# Editing a minibinder against a four-helix bundle

The target is a four-helix bundle protein from Candidatus Firestonebacteria bacterium RIFOXYC2_FULL_39_67.

Target sequence: MKAERFEDLNIYKEARVLAKDIYEISRLPGFEKDFYLVGQIRRSAVSIMSNIAEGFERKGDKEFSQFLFIAKGSCGELRAQMDIIMDQGYVKDAPYKSIRNKSEKLNSMISNLIKYLRVK

Starting binder, 70 residues: MTVEEVLSRVDEDLLQAVVLYKGRQYARRNGIPFNEEAIKEGVRIFLRKSGLPPTDEIVQRLYELVEASR

Computed backbone of the complex, before any changes:
Amino acid sequence: MKAERFEDLNIYKEARVLAKDIYEISRLPGFEKDFYLVGQIRRSAVSIMSNIAEGFERKGDKEFSQFLFIAKGSCGELRAQMDIIMDQGYVKDAPYKSIRNKSEKLNSMISNLIKYLRVK
Amino acid sequence: MTVEEVLSRVDEDLLQAVVLYKGRQYARRNGIPFNEEAIKEGVRIFLRKSGLPPTDEIVQRLYELVEASR
């Protein structure tokens, strides 16, 4: 019987895939030299993963919800940063749309879990 | 309500997250390992809060869905 682990959560798996994509695009020629923006979007991606994991390890619905709100905020930051990345021409349309769609899906999944945790 | 009707109304990602989280809470509260009993109780909690019937057949099917996603 498997132990419960945050790694099994679909929302965590989706956040991990998103972070992998962010690290990949941030190594692209041109984009990689914008050290500030690279640092910012990597931080946003890591924050989503970290807050899901930490919230899952908390013992109460309120605590889990609080960390999920932070993860949701980081999804928003990441989406905004992707628009800057696209405007600078650092990524092509297809990777841009793919990453934005993954972030939107993840935000929706997180929002649904927050709603569940807040209902008594 | 049939199993298929319940499945059509369930967000599987939400189900999985809730069941793993609530099943873990149940296991820790009751001093038992995170086993089939704990996961099934997570499923019952999800179903009750969702207004869906926690029949043995439905609980078993959702348990299998959650375990397959891990």

The site spans the target's N-terminal stretch (K2 to K13), the segment from F56 to F64, and its C-terminal end (M109 to V119). Every structure and outcome here is a model's prediction, unverified by experiment.

Each design is made from the best one so far, the template, and compared with it. Edited positions belong to the binder, and the residues they touch belong to the target.

## Design 1

Q: R24, in helix 2, packs against E4 and F56, forms a salt bridge with E57, and hydrogen-bonds to the F56 and R58 backbones. Is R to K at position 24 positive, negative or null for predicted affinity?

A: Positive, most likely, and this becomes the template. Lysine keeps the E4 and F56 contacts and the salt bridge but drops the R58 bond. The contacts alone don't explain the gain.

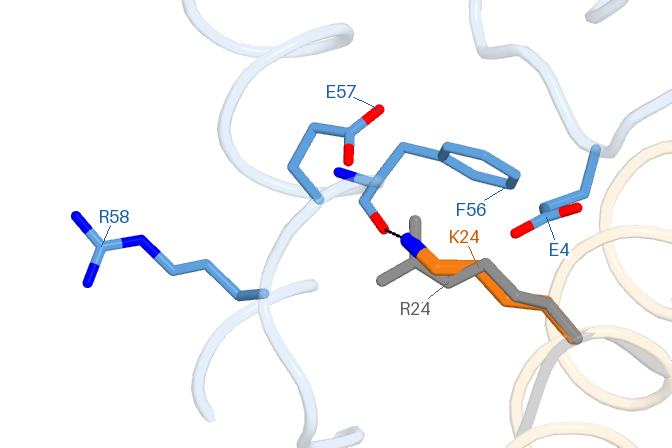
R to K at position 24 near target E4, F56, E57 and R58, with the old side chain gray, the new one orange and target residues blue. In every panel, a dashed line is a polar contact in that particular model; the discussion ignores those that don't recur across predictions.

## Design 2

Q: K22, in helix 2, forms a salt bridge with D61. Is K to L at position 22 expected to keep, gain or lose binding?

A: It is likely to lose binding, so the template stands. Leucine rests against Y116, which probably cannot repay the lost charge pair.

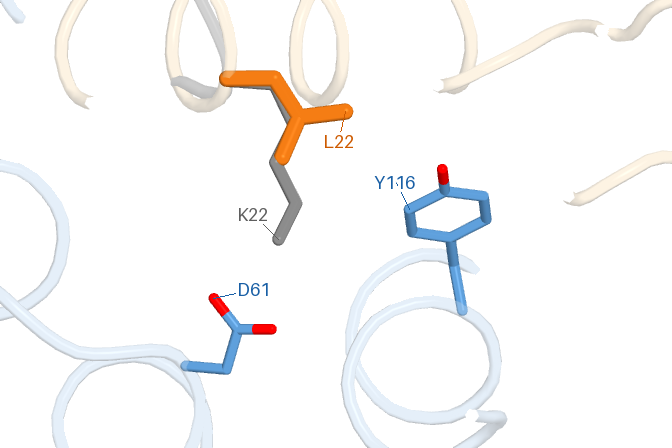
K to L at position 22, with target D61 and Y116.

## Design 3

Q: R28, in helix 2, pairs with E4. K49, in helix 3, lies against Y116 and V119 and hydrogen-bonds to both backbones. Do R to D at position 28 and K to R at position 49 strengthen binding?

A: No, predicted binding gets much weaker. Aspartate makes no lasting contact, and arginine keeps only the Y116 packing. Either the lost salt bridge or the lost backbone bonds could be responsible.

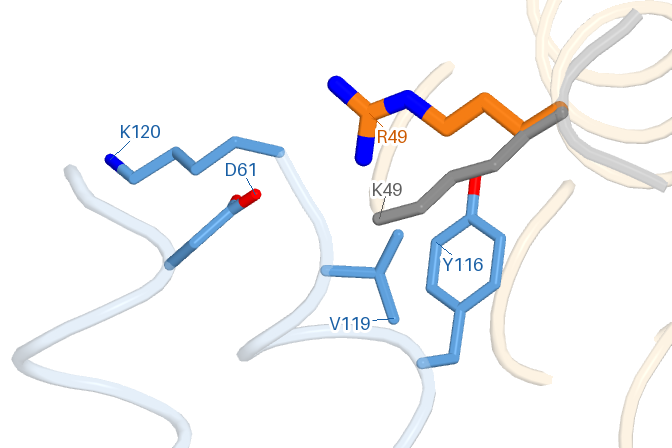
K to R at position 49, with target D61, Y116, V119 and K120.

## Design 4

Q: V10, in a loop, has no stable contact. Q16, in helix 2, packs against L9 and N10 and hydrogen-bonds to N10 and the D8 and N10 backbones. What happens to affinity with V to I at position 10 and Q to M at position 16?

A: Predicted affinity falls sharply. Isoleucine stays clear of the target, and methionine only grazes D8. Losing the amide's hydrogen bonds is the likelier cause, though the edits are not separated.

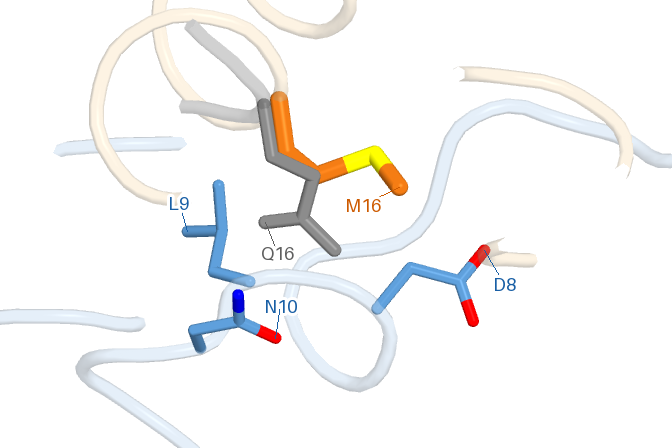
Q to M at position 16, with target D8, L9 and N10.

## Design 5

Q: Q25, in helix 2, hydrogen-bonds to D61 and the K59 backbone, while I45, in helix 3, brushes Y116. How do Q to R at position 25 and I to N at position 45 rate for affinity?

A: Negative, most likely. Arginine forms a salt bridge with D61, and asparagine hydrogen-bonds to Y116. These may not offset losing the K59 bond and a hydrophobic helix residue.

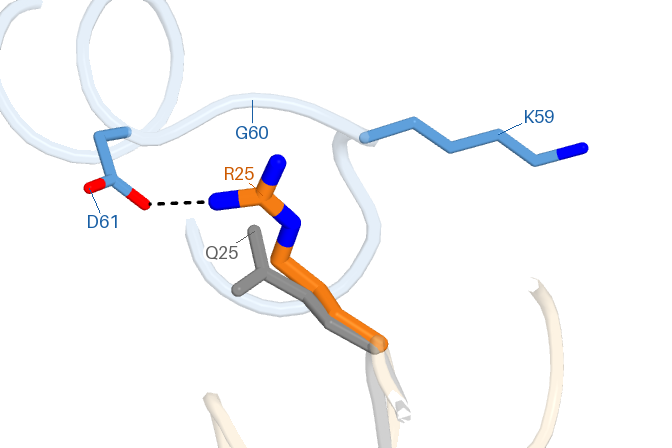
Q to R at position 25, with target K59, G60 and D61.

## Design 6

Q: Y21, in helix 2, sits against F56, D61, F64 and L117 and hydrogen-bonds to the R58 and G60 backbones. Should we expect Y to W at position 21 to keep, gain or lose binding?

A: It is likely to gain binding and becomes the template. Tryptophan lies against F56, F64 and the loop from R58 to G60, and hydrogen-bonds to D61. Its broader ring probably covers this patch better while still offering a hydrogen-bond donor.

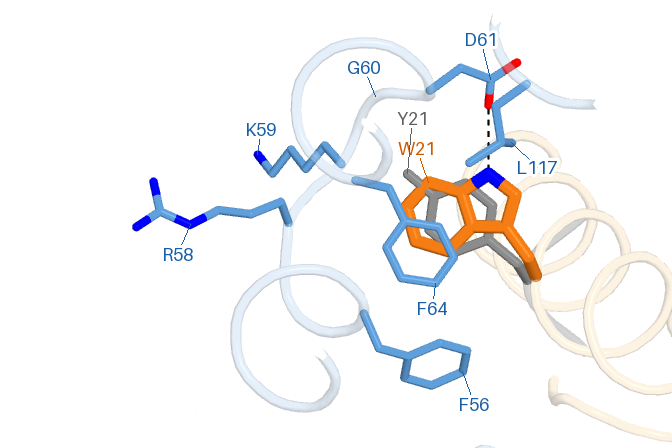
Y to W at position 21, with target F56, R58, K59, G60, D61, F64 and L117.

## Design 7

Q: K24 contacts E4 and F56 and bonds to the F56 backbone, while I45 skims Y116. Do K to H at position 24 and I to V at position 45 strengthen binding?

A: No, modelled binding gets weaker. Histidine holds F56 but loses E4, and valine still only skims Y116. A shorter, mostly neutral residue at 24 may suit this acidic area less, though valine could contribute.

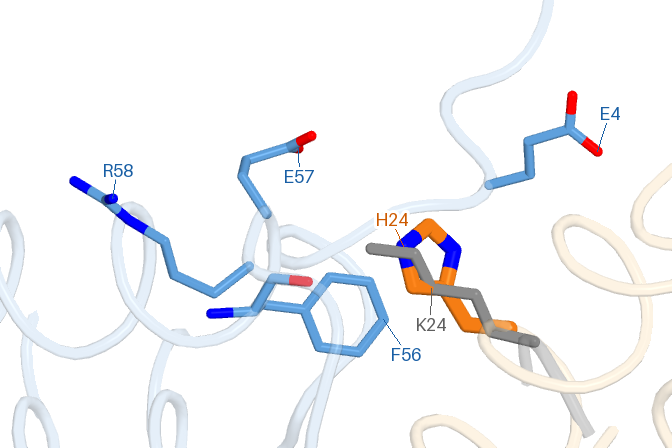
K to H at position 24, with target E4, F56, E57 and R58.

## Design 8

Q: Q16 bonds to the D8 and N10 backbones, and R28 now just brushes K59. What happens to affinity with Q to H at position 16 and R to N at position 28?

A: Computed affinity falls. Histidine leans on N10 without hydrogen bonds, and asparagine makes no lasting contact. The lost bonds at 16 are a plausible cause, but both edits remain suspects.

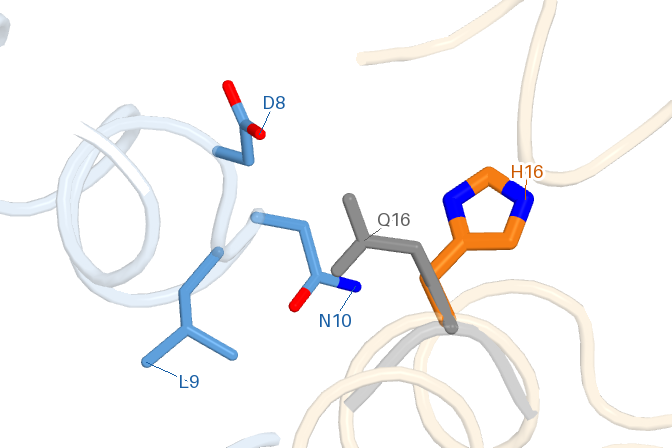
Q to H at position 16, with target D8, L9 and N10.

## Design 9

Q: D11, in a loop, hydrogen-bonds to N112, and K49 grips the Y116 and V119 backbones. Are D to E at position 11 and K to R at position 49 positive, negative or null for affinity?

A: Negative, most likely. Glutamate loses N112, and arginine again keeps only the Y116 packing. Both edits preserve charge, which suggests that side-chain geometry matters at one or both positions.

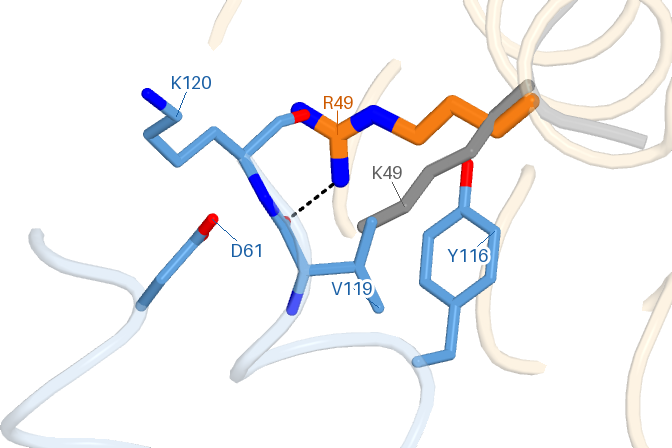
K to R at position 49, with target D61, Y116, V119 and K120.

## Design 10

Q: L20, in helix 2, nestles against D8 and L9. Is L to R at position 20 expected to keep, gain or lose binding?

A: It is likely to lose binding. Arginine keeps both contacts and adds a salt bridge with E4, so the contacts don't explain the loss. Burying a charge beside L9 may be costly.

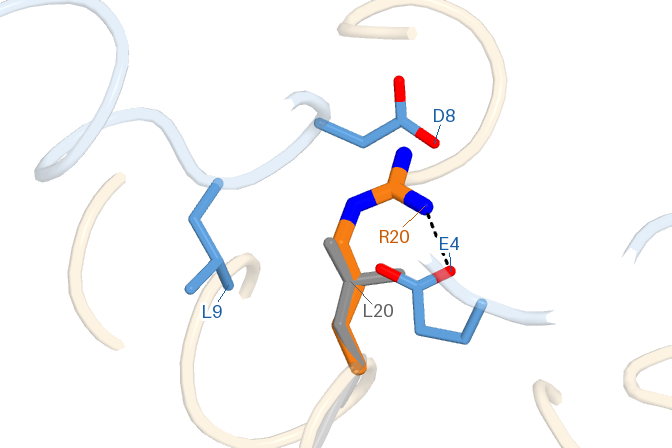
L to R at position 20, with target E4, D8 and L9.

## Design 11

Q: L14, in helix 2, packs against N112 and L113. The terminal R70 touches K2, bonds to the A3 backbone and pairs with D8. Do L to E at position 14 and R to H at position 70 strengthen binding?

A: No, predicted binding gets far weaker. Glutamate only grazes N112, and histidine rests on A3 and D8 without a salt bridge. Losing hydrophobic packing and a charge pair together probably accounts for it.

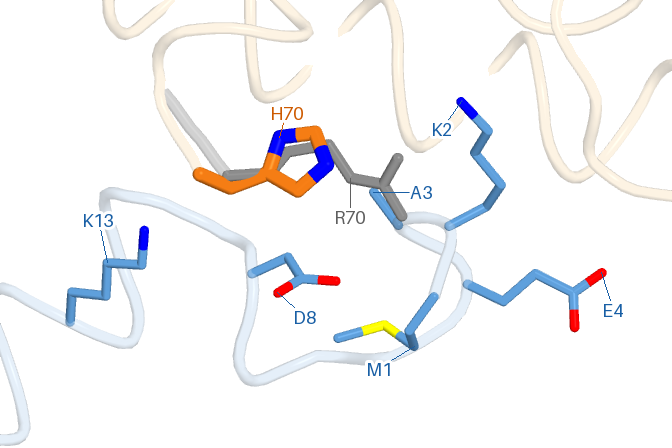
R to H at position 70, with target M1, K2, A3, E4, D8 and K13.

## Design 12

Q: D13, in helix 2, hydrogen-bonds to N10 and touches M109. The backbone of S69, in helix 4, bonds to K13. What happens to affinity with D to E at position 13 and S to D at position 69?

A: Predicted affinity falls. Both residues keep their contacts and add more with N10, but binder Q16 loses a bond to N10 and binder D11 its bond to N112. Crowding around N10 may be the problem.

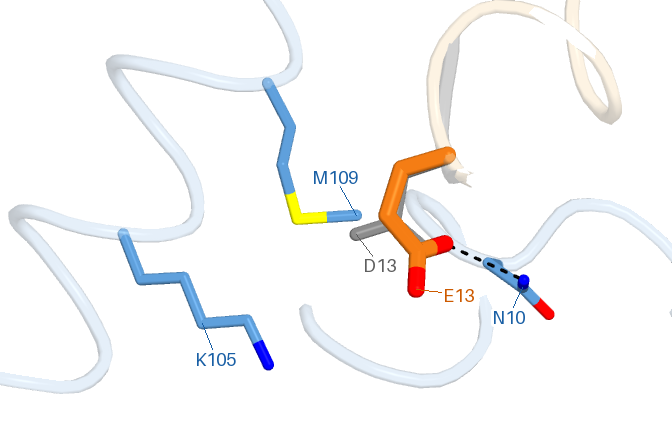
D to E at position 13, with target N10, K105 and M109.

## Design 13

Q: In the loops, F34 lies against A3 and E4, while P54 has no stable contact. How do F to Y at position 34 and P to A at position 54 rate for affinity?

A: Null, most likely, so the template stands. Tyrosine makes the same contacts and alanine makes none, so the interface seems little changed.

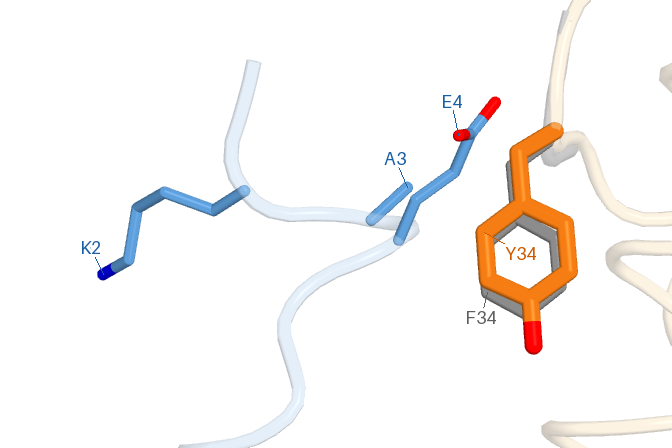
F to Y at position 34, with target K2, A3 and E4.

## Design 14

Q: K24 lies against E4 and F56 and bonds to the F56 backbone. Would K to L at position 24 keep, gain or lose binding?

A: It is likely to lose binding. Leucine preserves the packing but cannot make the hydrogen bond. With the histidine result, this suggests a preference for a flexible, positive side chain.

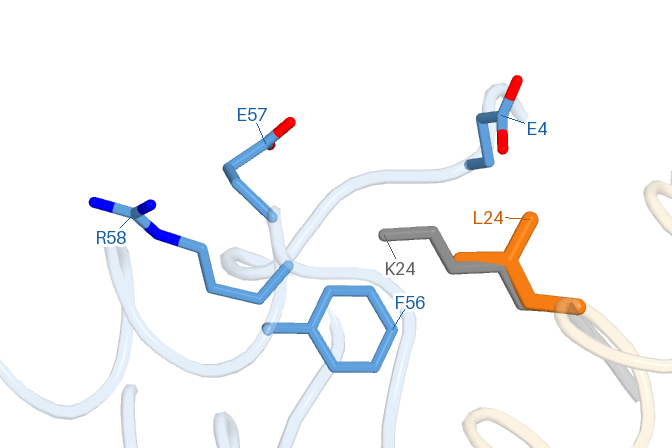
K to L at position 24, with target E4, F56, E57 and R58.

## Design 15

Q: Q16 touches L9 and hydrogen-bonds to N10 and the D8 and N10 backbones. Does Q to R at position 16 strengthen binding?

A: No, modelled binding gets weaker. Arginine keeps only the D8 bond and brings its charge near target K13. Repulsion probably compounds the loss of the N10 bonds.

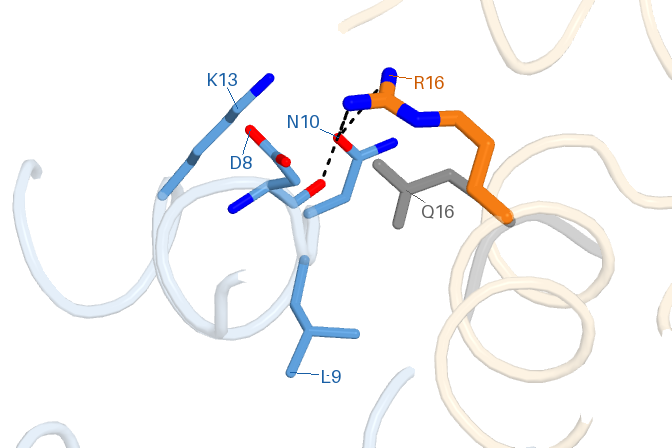
Q to R at position 16, with target D8, L9, N10 and K13.

## Design 16

Q: N35, in a loop, makes no lasting target contact. What happens to affinity with N to D at position 35?

A: Predicted affinity holds steady, and the edit is not kept. Aspartate also makes no contact, so its charge probably has little to act on.

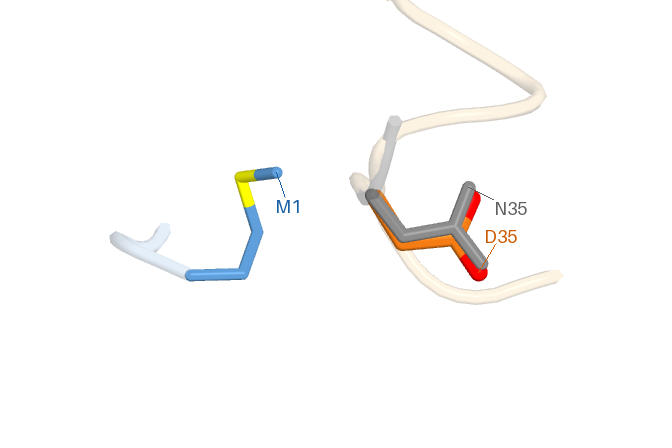
N to D at position 35, with target M1.

## Design 17

Q: Q16 bonds to N10 and the D8 and N10 backbones, and V18, in helix 2, touches Y116. Are Q to N at position 16 and V to A at position 18 positive, negative or null for affinity?

A: Positive, most likely, and both enter the template. Asparagine keeps both backbone bonds, though not the bond to N10's side chain. Alanine still touches Y116, now joined by binder L14 and F46. Smaller side chains may allow a closer fit, but neither edit can be credited alone.

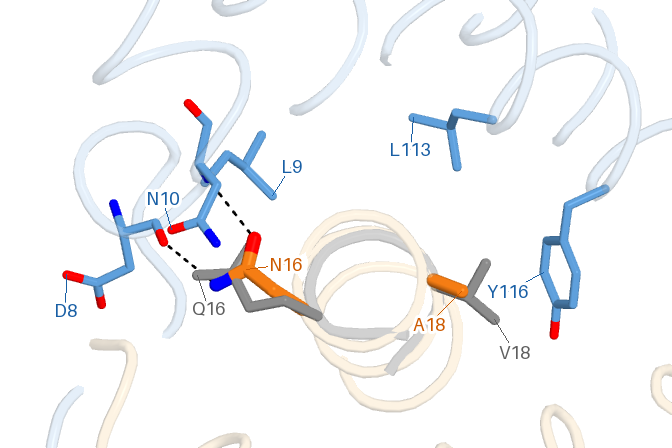
Q to N at position 16 and V to A at position 18, with target D8, L9, N10, L113 and Y116.

## Design 18

Q: F46, in helix 3, rests on Y116, while R70 bonds to the K2 and A3 backbones and pairs with D8. Are F to L at position 46 and R to W at position 70 expected to keep, gain or lose binding?

A: They are likely to lose binding. Leucine still reaches Y116, but tryptophan touches only A3. The lost polar contacts at 70 are the likelier cause, though leucine may share the blame.

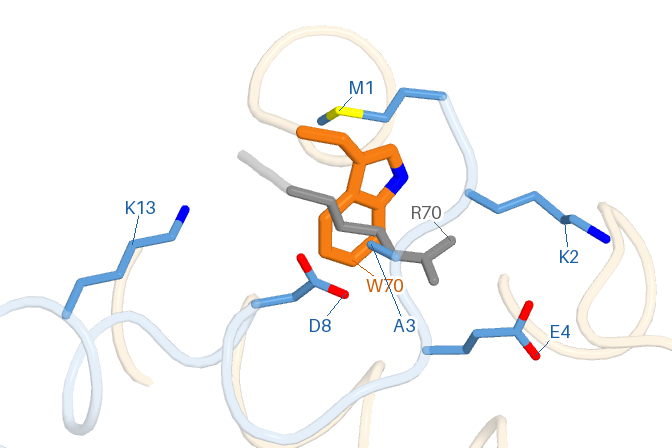
R to W at position 70, with target M1, K2, A3, E4, D8 and K13.

## Design 19

Q: E36, in helix 3, has no stable target contact. Does E to W at position 36 strengthen binding?

A: No, predicted binding stays about the same, and the template stands. Tryptophan finds no partner either, so its bulk probably goes unused.

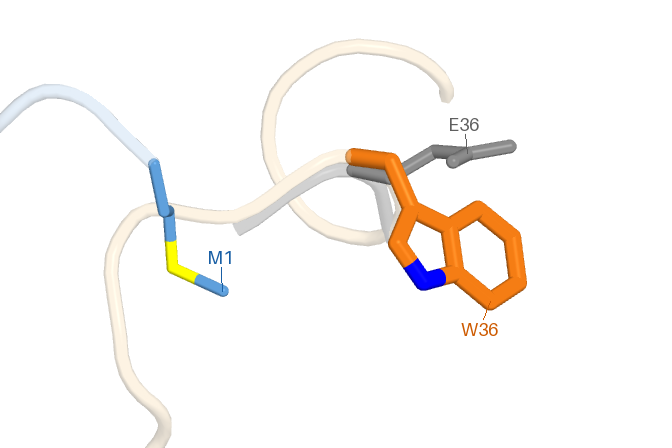
E to W at position 36, with target M1.

## What this target wants

The best is design 17, predicted to bind far better than the start, with a confidently modelled interface. It carries Q to N at position 16, V to A at position 18, Y to W at position 21 and R to K at position 24.

Final binder: MTVEEVLSRVDEDLLNAAVLWKGKQYARRNGIPFNEEAIKEGVRIFLRKSGLPPTDEIVQRLYELVEASR

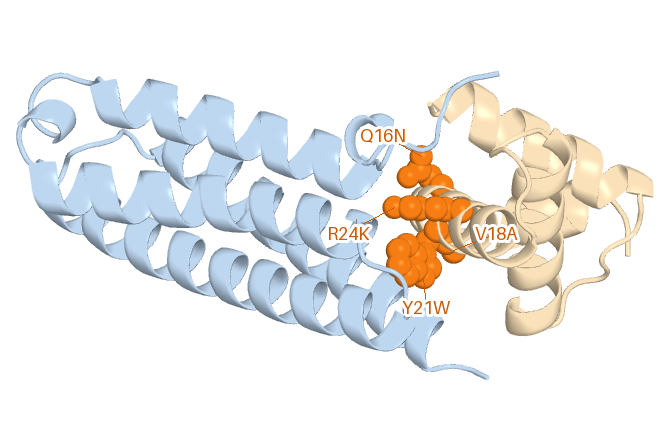
The final complex, with the target pale blue, the binder pale orange and the changed side chains as orange spheres.

Binder helix 2 carries most of the interface. The predictions favor an amide at 16 for the target's D8 and N10 backbones, tryptophan at 21 against F56 and F64, and lysines at 22 and 24 for D61 and the F56–E57 patch. They also favor leucine at 20 beside L9, and hydrophobic residues at 14 and 18 facing L113 and Y116.

At the edges, the better-predicted designs keep K49 on the target's C-terminal backbone and R70 paired with D8, although those positions were only changed alongside others. Positions 34, 35, 36 and 54 appear tolerant of the edits tried.

The predictions argue against arginine at 16 or 20, leucine in place of lysine at 22 or 24, and giving up hydrogen bonds to the target's backbone with nothing in return.